Side-chain swaps in a minibinder against a phage tail assembly chaperone-like protein

The target was a phage tail assembly chaperone-like domain-containing protein from Chromobacteriaceae, and the sequence used may be a single domain of it. The site lay near its N-terminus, on a short strand, the flanking loops and nearby helical residues.

Target sequence: MLLHSVQTPRGEILNVSEQEARDVFGASEQAIADARKATILQTLRIERDERLRACDWTQVQDVVLTADQKATWAKYRQALRDLPETVTDLSQIVWPQLPV

Starting binder, 89 residues: QDYRAILDRAAVKYAREKNLVLYKEKPDDEGYPSPAYLRVVPGGWIPFYVDKDNNLQAEVENYDKYSDEEQEKIEEAIEKVYELFEELQ

A model of the two together, with the target as the first chain:
């Protein structure tokens, strides 16, 4: 797995594999574990932001949606915003269901 | 104003865009920041730094040992990082 960033005794390394971080740069197992979790969470936030952008059209002032449809999209978007703070198992991400 | 900080940001930005390894070594005992080292070819590092006259530097050691294709990748990376430096100013 590529780590977005990992701390090593020599300094900060970007875009390095877990194996190279350990074997070449001497990163501790704890630093690798922390960086893995941070990398997964950063990837989740990027994907979440993409899903929010994909439904930004639902939020314009004059969009043609009923009040119930607007409420459904707002609930979906709030679930997306909450996901990084509410996820309990980073290995099993459950995305909010896209409204119909 | 701080050319060193801007150059570091440019190198980081390029490395993230291209998924390249970048190494930010800890400052030395006197607190001087080390170069940002970018790897674009196997075994080769581009050291991005600002010299004492405030000039951008990226002098690669043993440059002639690299193939023509590898030298092209090194020159492209330097050019792109310098373009990003200008944008971030």
């Amino acid at each position: 797995m590529l780590l977005h960033s990992v701390q090593t005794p020599r300094g900060e390394i970007l875009n390095v594999s877990e194996q190279e971080a350990r074997d070449v740069f001497g990163a501790s197992e704890q630093a690798i574990a922390d960086a893995r979790k941070a990398t997964i969470l950063q990837t989740l936030r990027i994907e979440r932001d993409e899903r929010l952008r994909a439904c930004d059209w639902t939020q314009v002032q004059d969009v043609v949606l009923t009040a119930d449809q607007k409420a459904t999209w707002a609930k979906y978007r709030q679930a997306l915003r909450d996901l990084p703070e509410t996820v309990t198992d980073l290995s099993q991400i459950v995305w909010p269901q896209l409204p119909v | 104003q701080d050319y060193r900080a801007i150059l570091d940001r440019a190198a980081v930005k390029y490395a993230r865009e291209k998924n390249l390894v970048l190494y930010k070594e800890k400052p030395d005992d006197e607190g001087y920041p080390s170069p940002a080292y970018l790897r674009v070819v196997p075994g080769g590092w581009i050291p991005f730094y600002v010299d004492k006259d405030n000039n951008l530097q990226a002098e690669v050691e043993n440059y002639d040992k690299y193939s023509d294709e590898e030298q092209e990748k090194i020159e492209e990376a330097i050019e792109k990082v310098y373009e990003l430096f200008e944008e971030l100013q």

All structures and binding changes here were computational predictions, not observations. Each step made one or two swaps in the best design so far, called the parent, and was judged against it.

Step 1 paired V21K with K24T in the binder loop running along the target's strand. V21 lightly brushed target I13 through V16, while K24 had a backbone hydrogen bond and a salt bridge with target E12. Versus the parent, the variant was predicted to be a far weaker binder. It had no reliable pose, and the loss could not be assigned to either swap.

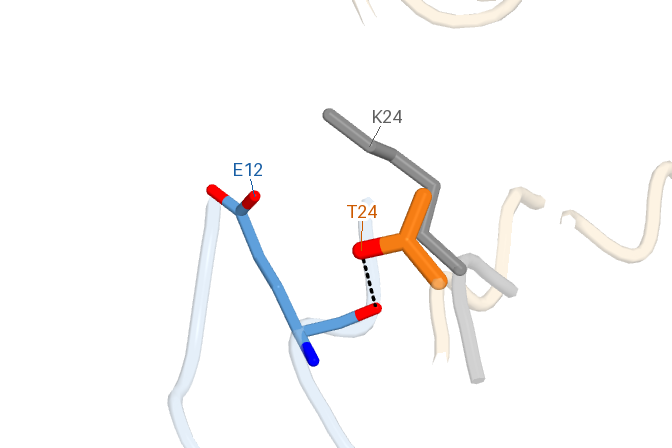
K24T beside target E12, with the old side chain in gray, the new one in orange and the target in blue. In every panel, a dashed line is a polar contact in that particular model; the text follows the consensus of the predictions, so the two can differ.

Step 2 made E25R, at a binder loop position that only grazed target R10. Per the model, binding moved upward, and this variant became the parent. R25 made only glancing contact with target R10 and G11, which did not explain the gain. Removing a negative charge near the target's arginine may have helped.

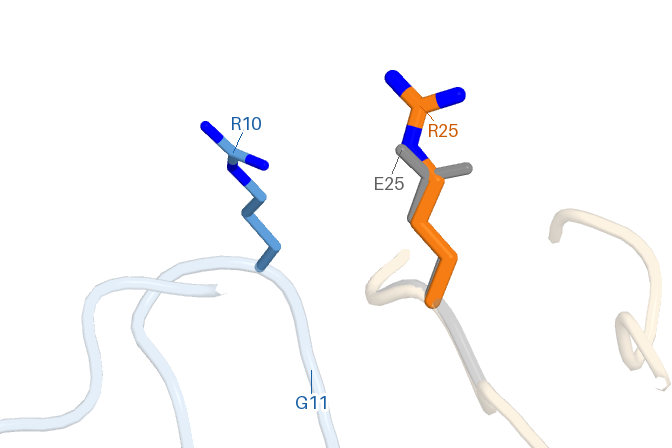
E25R with target R10 and G11.

Step 3 tried K26P. The binder's K26, also in the loop, shared a backbone hydrogen bond with target R10 and lay against R10 and G11. The predicted effect on binding was negative. P26 hardly reached either residue, probably because proline has neither lysine's long side chain nor a backbone NH to donate.

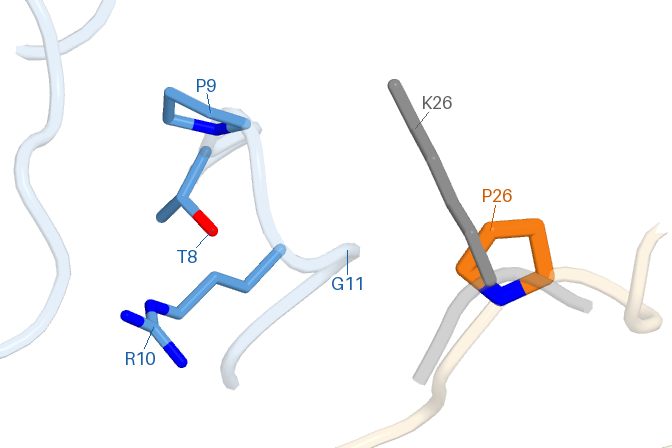
K26P with target T8 through G11.

Step 4 combined V21E and L22F. The binder's V21 skimmed the target's strand, and L22 both rested on target L14 and hydrogen-bonded to it, backbone to backbone. The pair was expected to weaken binding greatly. No convincing pose emerged. Either a charge near nonpolar target residues or a bulky ring at L14 could have been responsible.

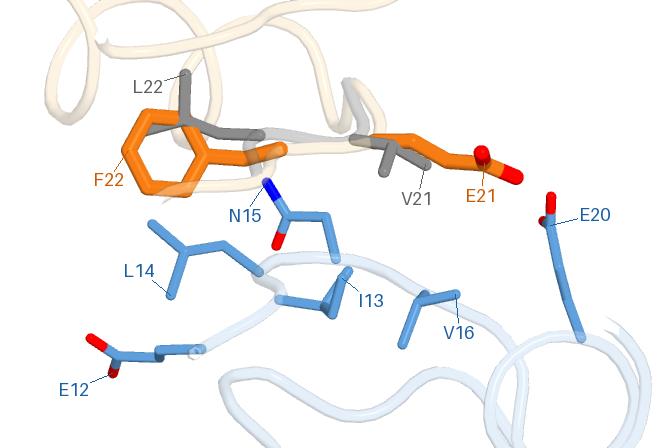
V21E and L22F, laid onto the earlier design's pose, with target E12 through V16 and E20.

Step 5 joined L22K to K26R, replacing the binder residues that held target L14 and the R10–G11 loop, respectively. Against the parent, this was probably a much weaker binder. The model could not place it with confidence. Putting a charge against L14 was a plausible cause, but neither swap was tested alone.

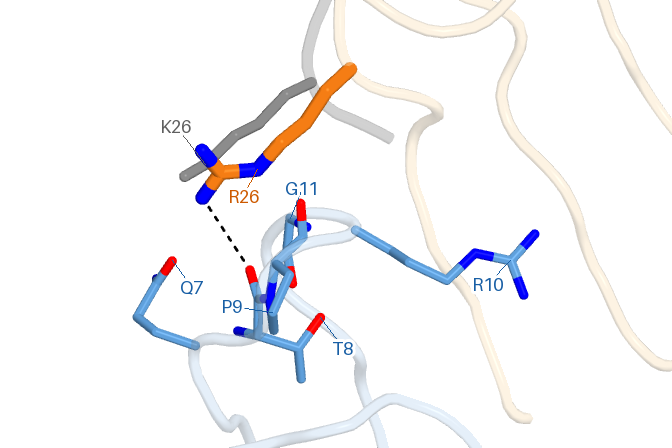
K26R with target Q7 through G11.

Step 6 made K26E and P27L. The binder's K26 lay along target R10 and G11, whereas its loop neighbor P27 had no lasting target contact. Modelled binding fell sharply. Neither new residue kept steady contact with the target, so even an acid near R10 did not replace the lysine's interactions, though P27L may also have altered the loop's shape.

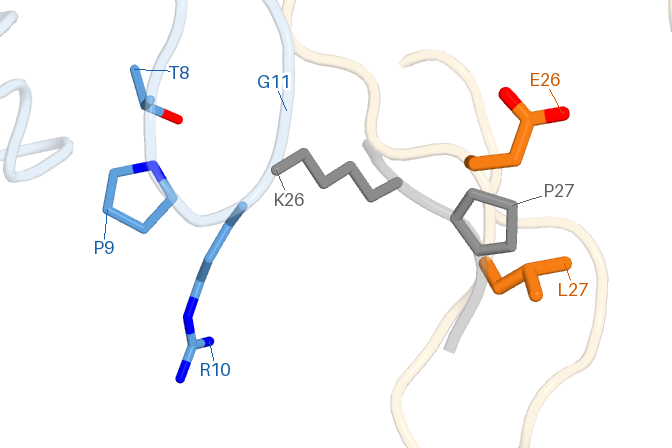
K26E and P27L with target T8 through G11.

Step 7 tried A15Q in the binder's first helix, where A15 hydrogen-bonded through its backbone to target N15. The predicted effect was about neutral, and the parent was kept. Q15 leaned on target L14, and binder K24 settled against target E12. A backbone hydrogen bond to target N15 appeared at binder N19 while the one from L20 vanished, so gains and losses may have cancelled.

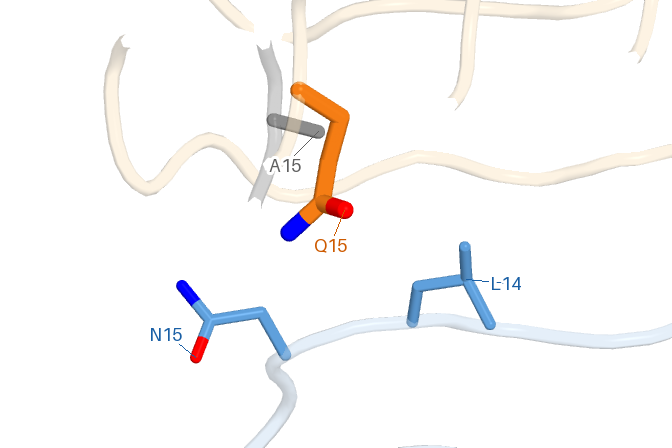
A15Q with target L14 and N15.

Step 8 combined N19M and Y23V in the binder loop. N19 grazed target L2 and N15, while Y23 lay against target R10 and I13 and hydrogen-bonded to the R10 backbone. The pair was expected to improve binding, and both swaps were carried forward. M19 remained marginal, and V23 nestled against target I13 and F25. Binder K24 gained packing on target E12 and L14, while K26 lost its backbone bond to target R10 and its packing on G11. A compact nonpolar residue may have suited I13 and F25 better, although the two swaps were never separated.

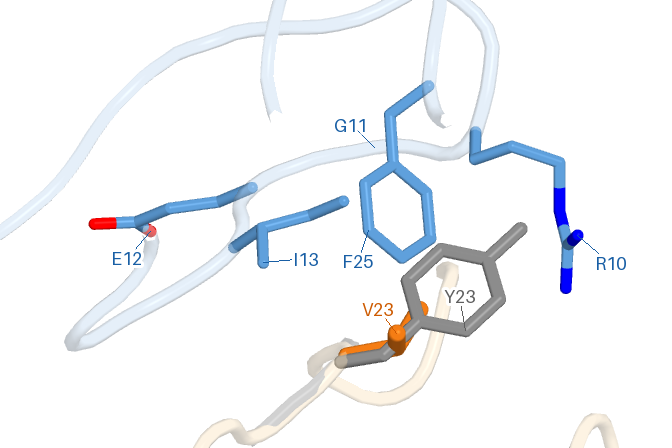
Y23V with target R10 through I13 and F25.

Step 9 made K24A. The binder's K24 now lay across target E12 and L14, with its salt bridge and backbone bond to E12 intact. Versus the new parent, the variant was probably the weaker binder. A24 kept the backbone bond and some packing on E12 but lost the salt bridge and the L14 contact, suggesting that lysine's charge, length or both mattered.

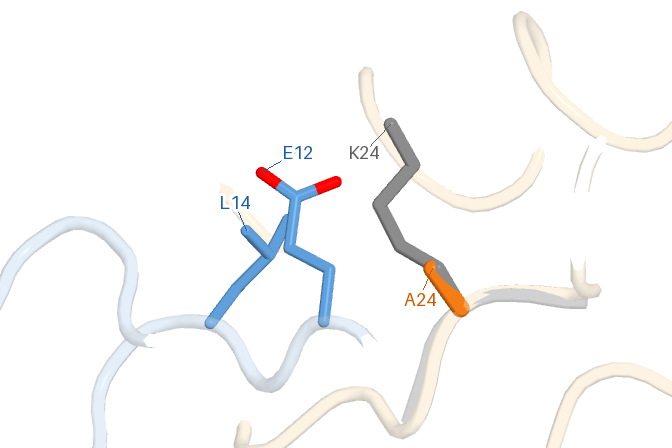
K24A with target E12 and L14.

Step 10 paired V21I with R39F. The binder's V21 lightly touched target I13 through N15, and R39, in a later loop, formed a salt bridge with target E20. Per the model, binding moved steeply downward. I21 gained packing on target V16 and F25, but F39 found no stable partner, and binder W45 came off target F25. The lost salt bridge and W45 contact were the likelier causes, though neither swap was isolated.

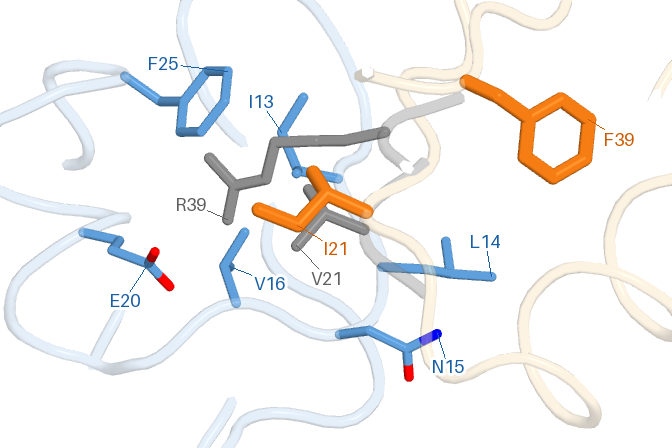
V21I and R39F with target I13 through V16, E20 and F25.

Step 11 tried K24I, replacing the binder lysine that engaged target E12 and L14. The computed effect on binding was negative. I24 retained only the backbone bond to E12. As with alanine, the salt bridge was gone, and a larger nonpolar side chain apparently could not make up for it.

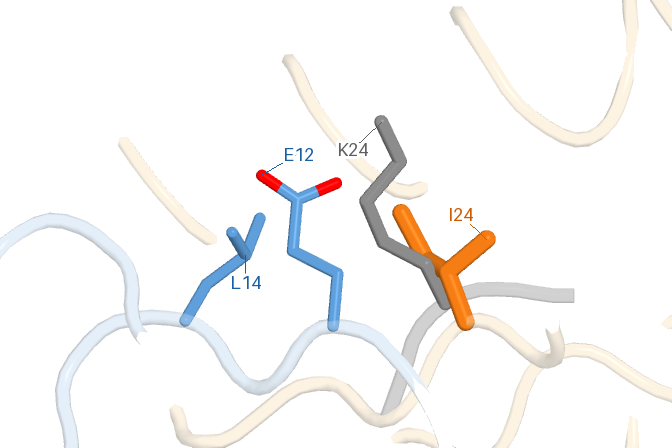
K24I with target E12 and L14.

Step 12 combined R16S and R39K. The binder's R16, in the first helix, only brushed target L14 and N15, while R39 paired with target E20. These swaps were expected to weaken binding severely. The variant had no dependable pose despite keeping a positive charge at position 39. Lysine may have been a poor stand-in for arginine, or the damage may have come from R16S.

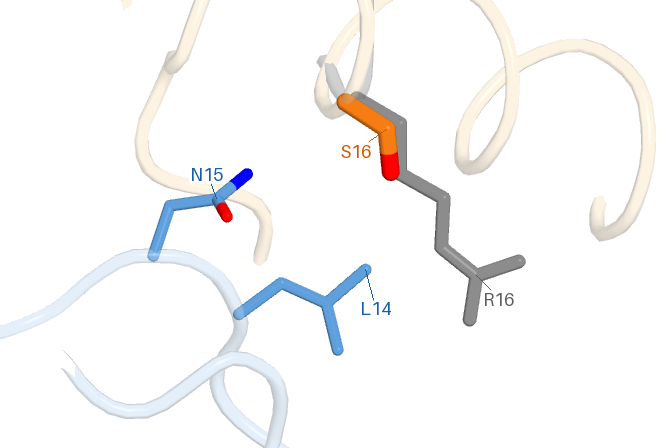
R16S with target L14 and N15.

Step 13 made V21K alone, where the binder's valine skimmed target I13 through N15. Compared with the parent, it was predicted to be a far weaker binder. No trustworthy pose was found, so this swap could by itself have accounted for step 1. Together with step 4, it suggested that a charge fitted poorly beside the target's nonpolar I13 and V16.

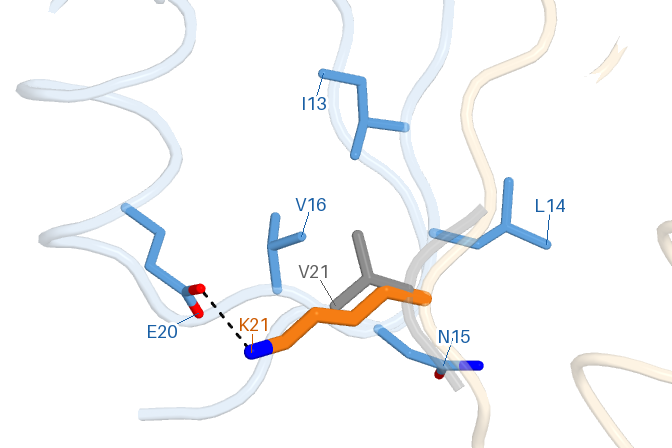
V21K with target I13 through V16 and E20.

Step 14 tried R16L, at the binder helix position that grazed target L14 and N15. In the model, binding went down. L16 made only faint contact with N15. So small a change in contacts did not explain the result, though arginine's positive charge may have helped near a mostly acidic target.

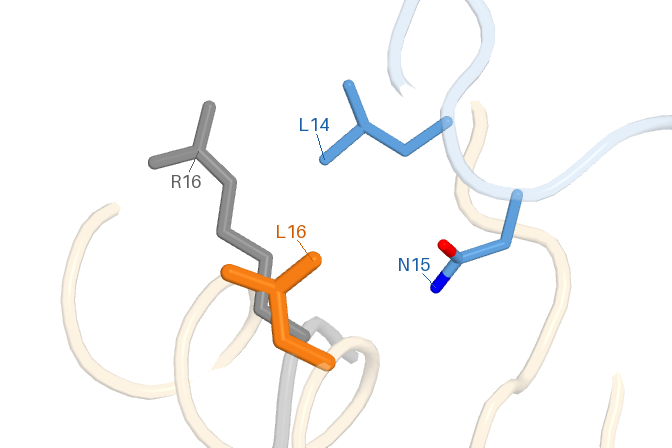
R16L with target L14 and N15.

Step 15 paired V12T with K26P. The binder's V12, in the first helix, rested on target L14, while K26 lay against target R10 and hydrogen-bonded to the backbone of P9. The predicted effect was negative. T12 still met L14, but P26 only skimmed R10 and G11. Proline had also fared worse in step 3, so losing the lysine's contacts could have been enough, leaving the role of V12T unclear.

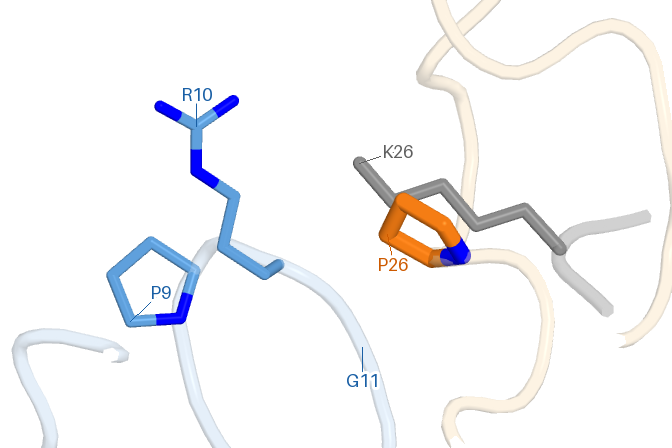
K26P with target P9 through G11.

Step 16 made A15L, where the binder's alanine had a backbone hydrogen bond to target N15. This was expected to weaken binding greatly. The model reached no secure pose. Since glutamine had been tolerated, size alone was an unlikely cause, and leucine's branched, nonpolar end may have fitted badly beside N15.

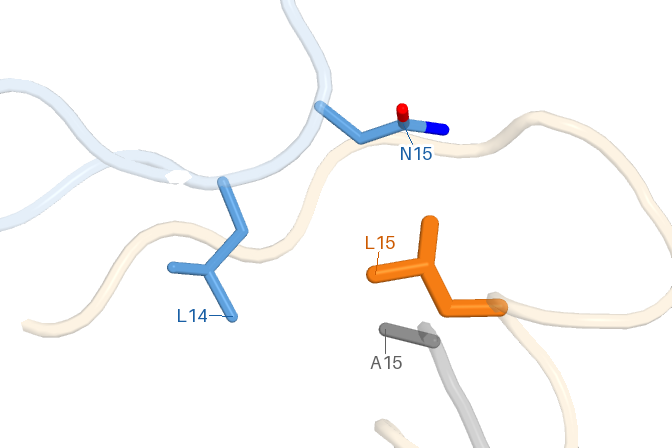
A15L with target L14 and N15.

Step 17 tried W45K, replacing a binder loop tryptophan that packed against target F25. Next to the parent, the variant was probably a much weaker binder. K45 made no persistent target contact. A flexible, charged chain presumably could not cover the phenylalanine as the broad aromatic ring had.

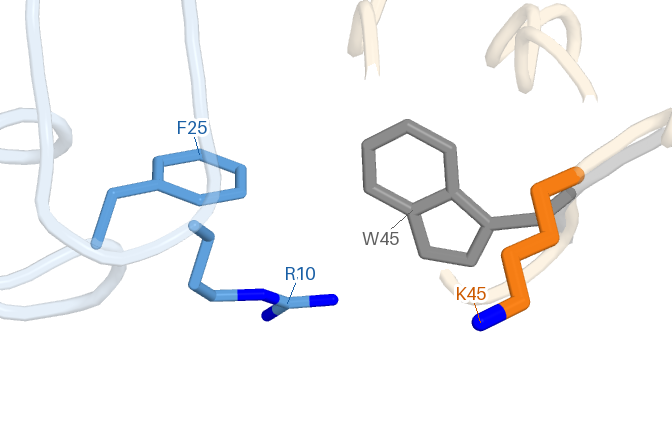
W45K with target R10 and F25.

Step 18 made V21L, where the binder's valine only brushed target I13 through N15. Per the model, binding moved upward, and the swap was kept. L21 packed against target I13, V16 and F25, so its extra reach probably filled a nonpolar patch that valine fell short of. Isoleucine had reached part of this patch in step 10, where R39F may have masked any benefit.

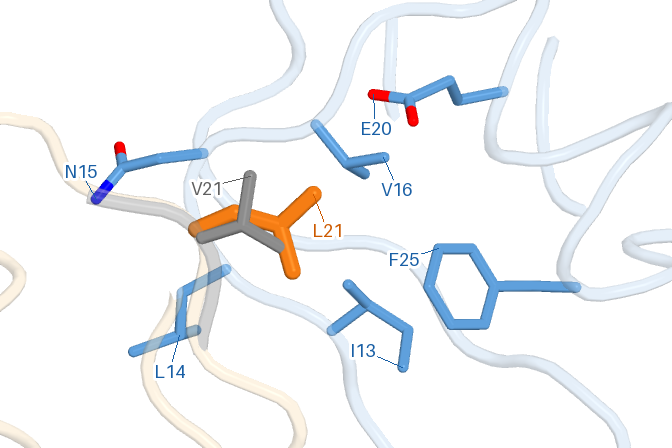
V21L with target I13 through V16, E20 and F25.

The best design overall carried N19M, V21L, Y23V and E25R. It was predicted to bind far better than the starting design, with a confidently modelled interface.

Final binder: QDYRAILDRAAVKYAREKMLLLVKRKPDDEGYPSPAYLRVVPGGWIPFYVDKDNNLQAEVENYDKYSDEEQEKIEEAIEKVYELFEELQ

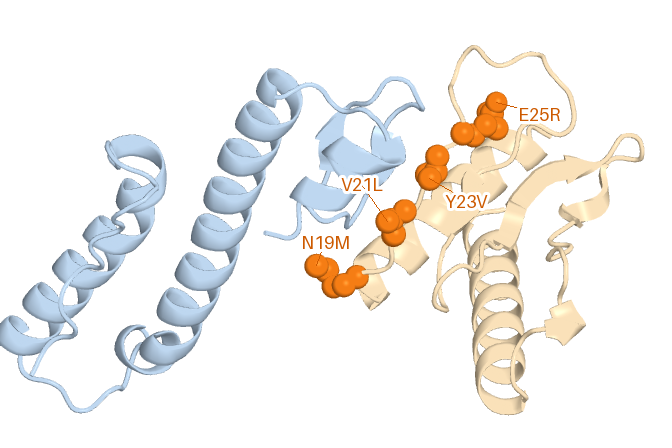
The whole final complex, with the target in pale blue, the binder in pale orange and the side chains that differ from the start as orange spheres.

For this target, the predictions favored a binder that lay along the strand, with backbone hydrogen bonds from binder L22 and K24 to target L14 and E12, and from binder A15 and L20 to target N15. They favored nonpolar cover for the target's I13, V16 and F25, supplied by leucine at binder position 21, valine at 23 and tryptophan at 45, with binder V12 and L22 resting on target L14. Around that core they preferred long, positive side chains: binder K24 for target E12, R39 for target E20, and K26 along the P9–R10 loop. Arginine also did better than the alternatives tried at binder positions 16 and 25, for less clear reasons.

The clearest things to avoid in the binder, according to the model, were lysine at 21 or 45, leucine at 15 or 16, alanine or isoleucine at 24, and proline at 26. Changes at 22 and 39 and acids at 21 and 26 also scored poorly, but they were tried only in pairs, so those warnings were less certain.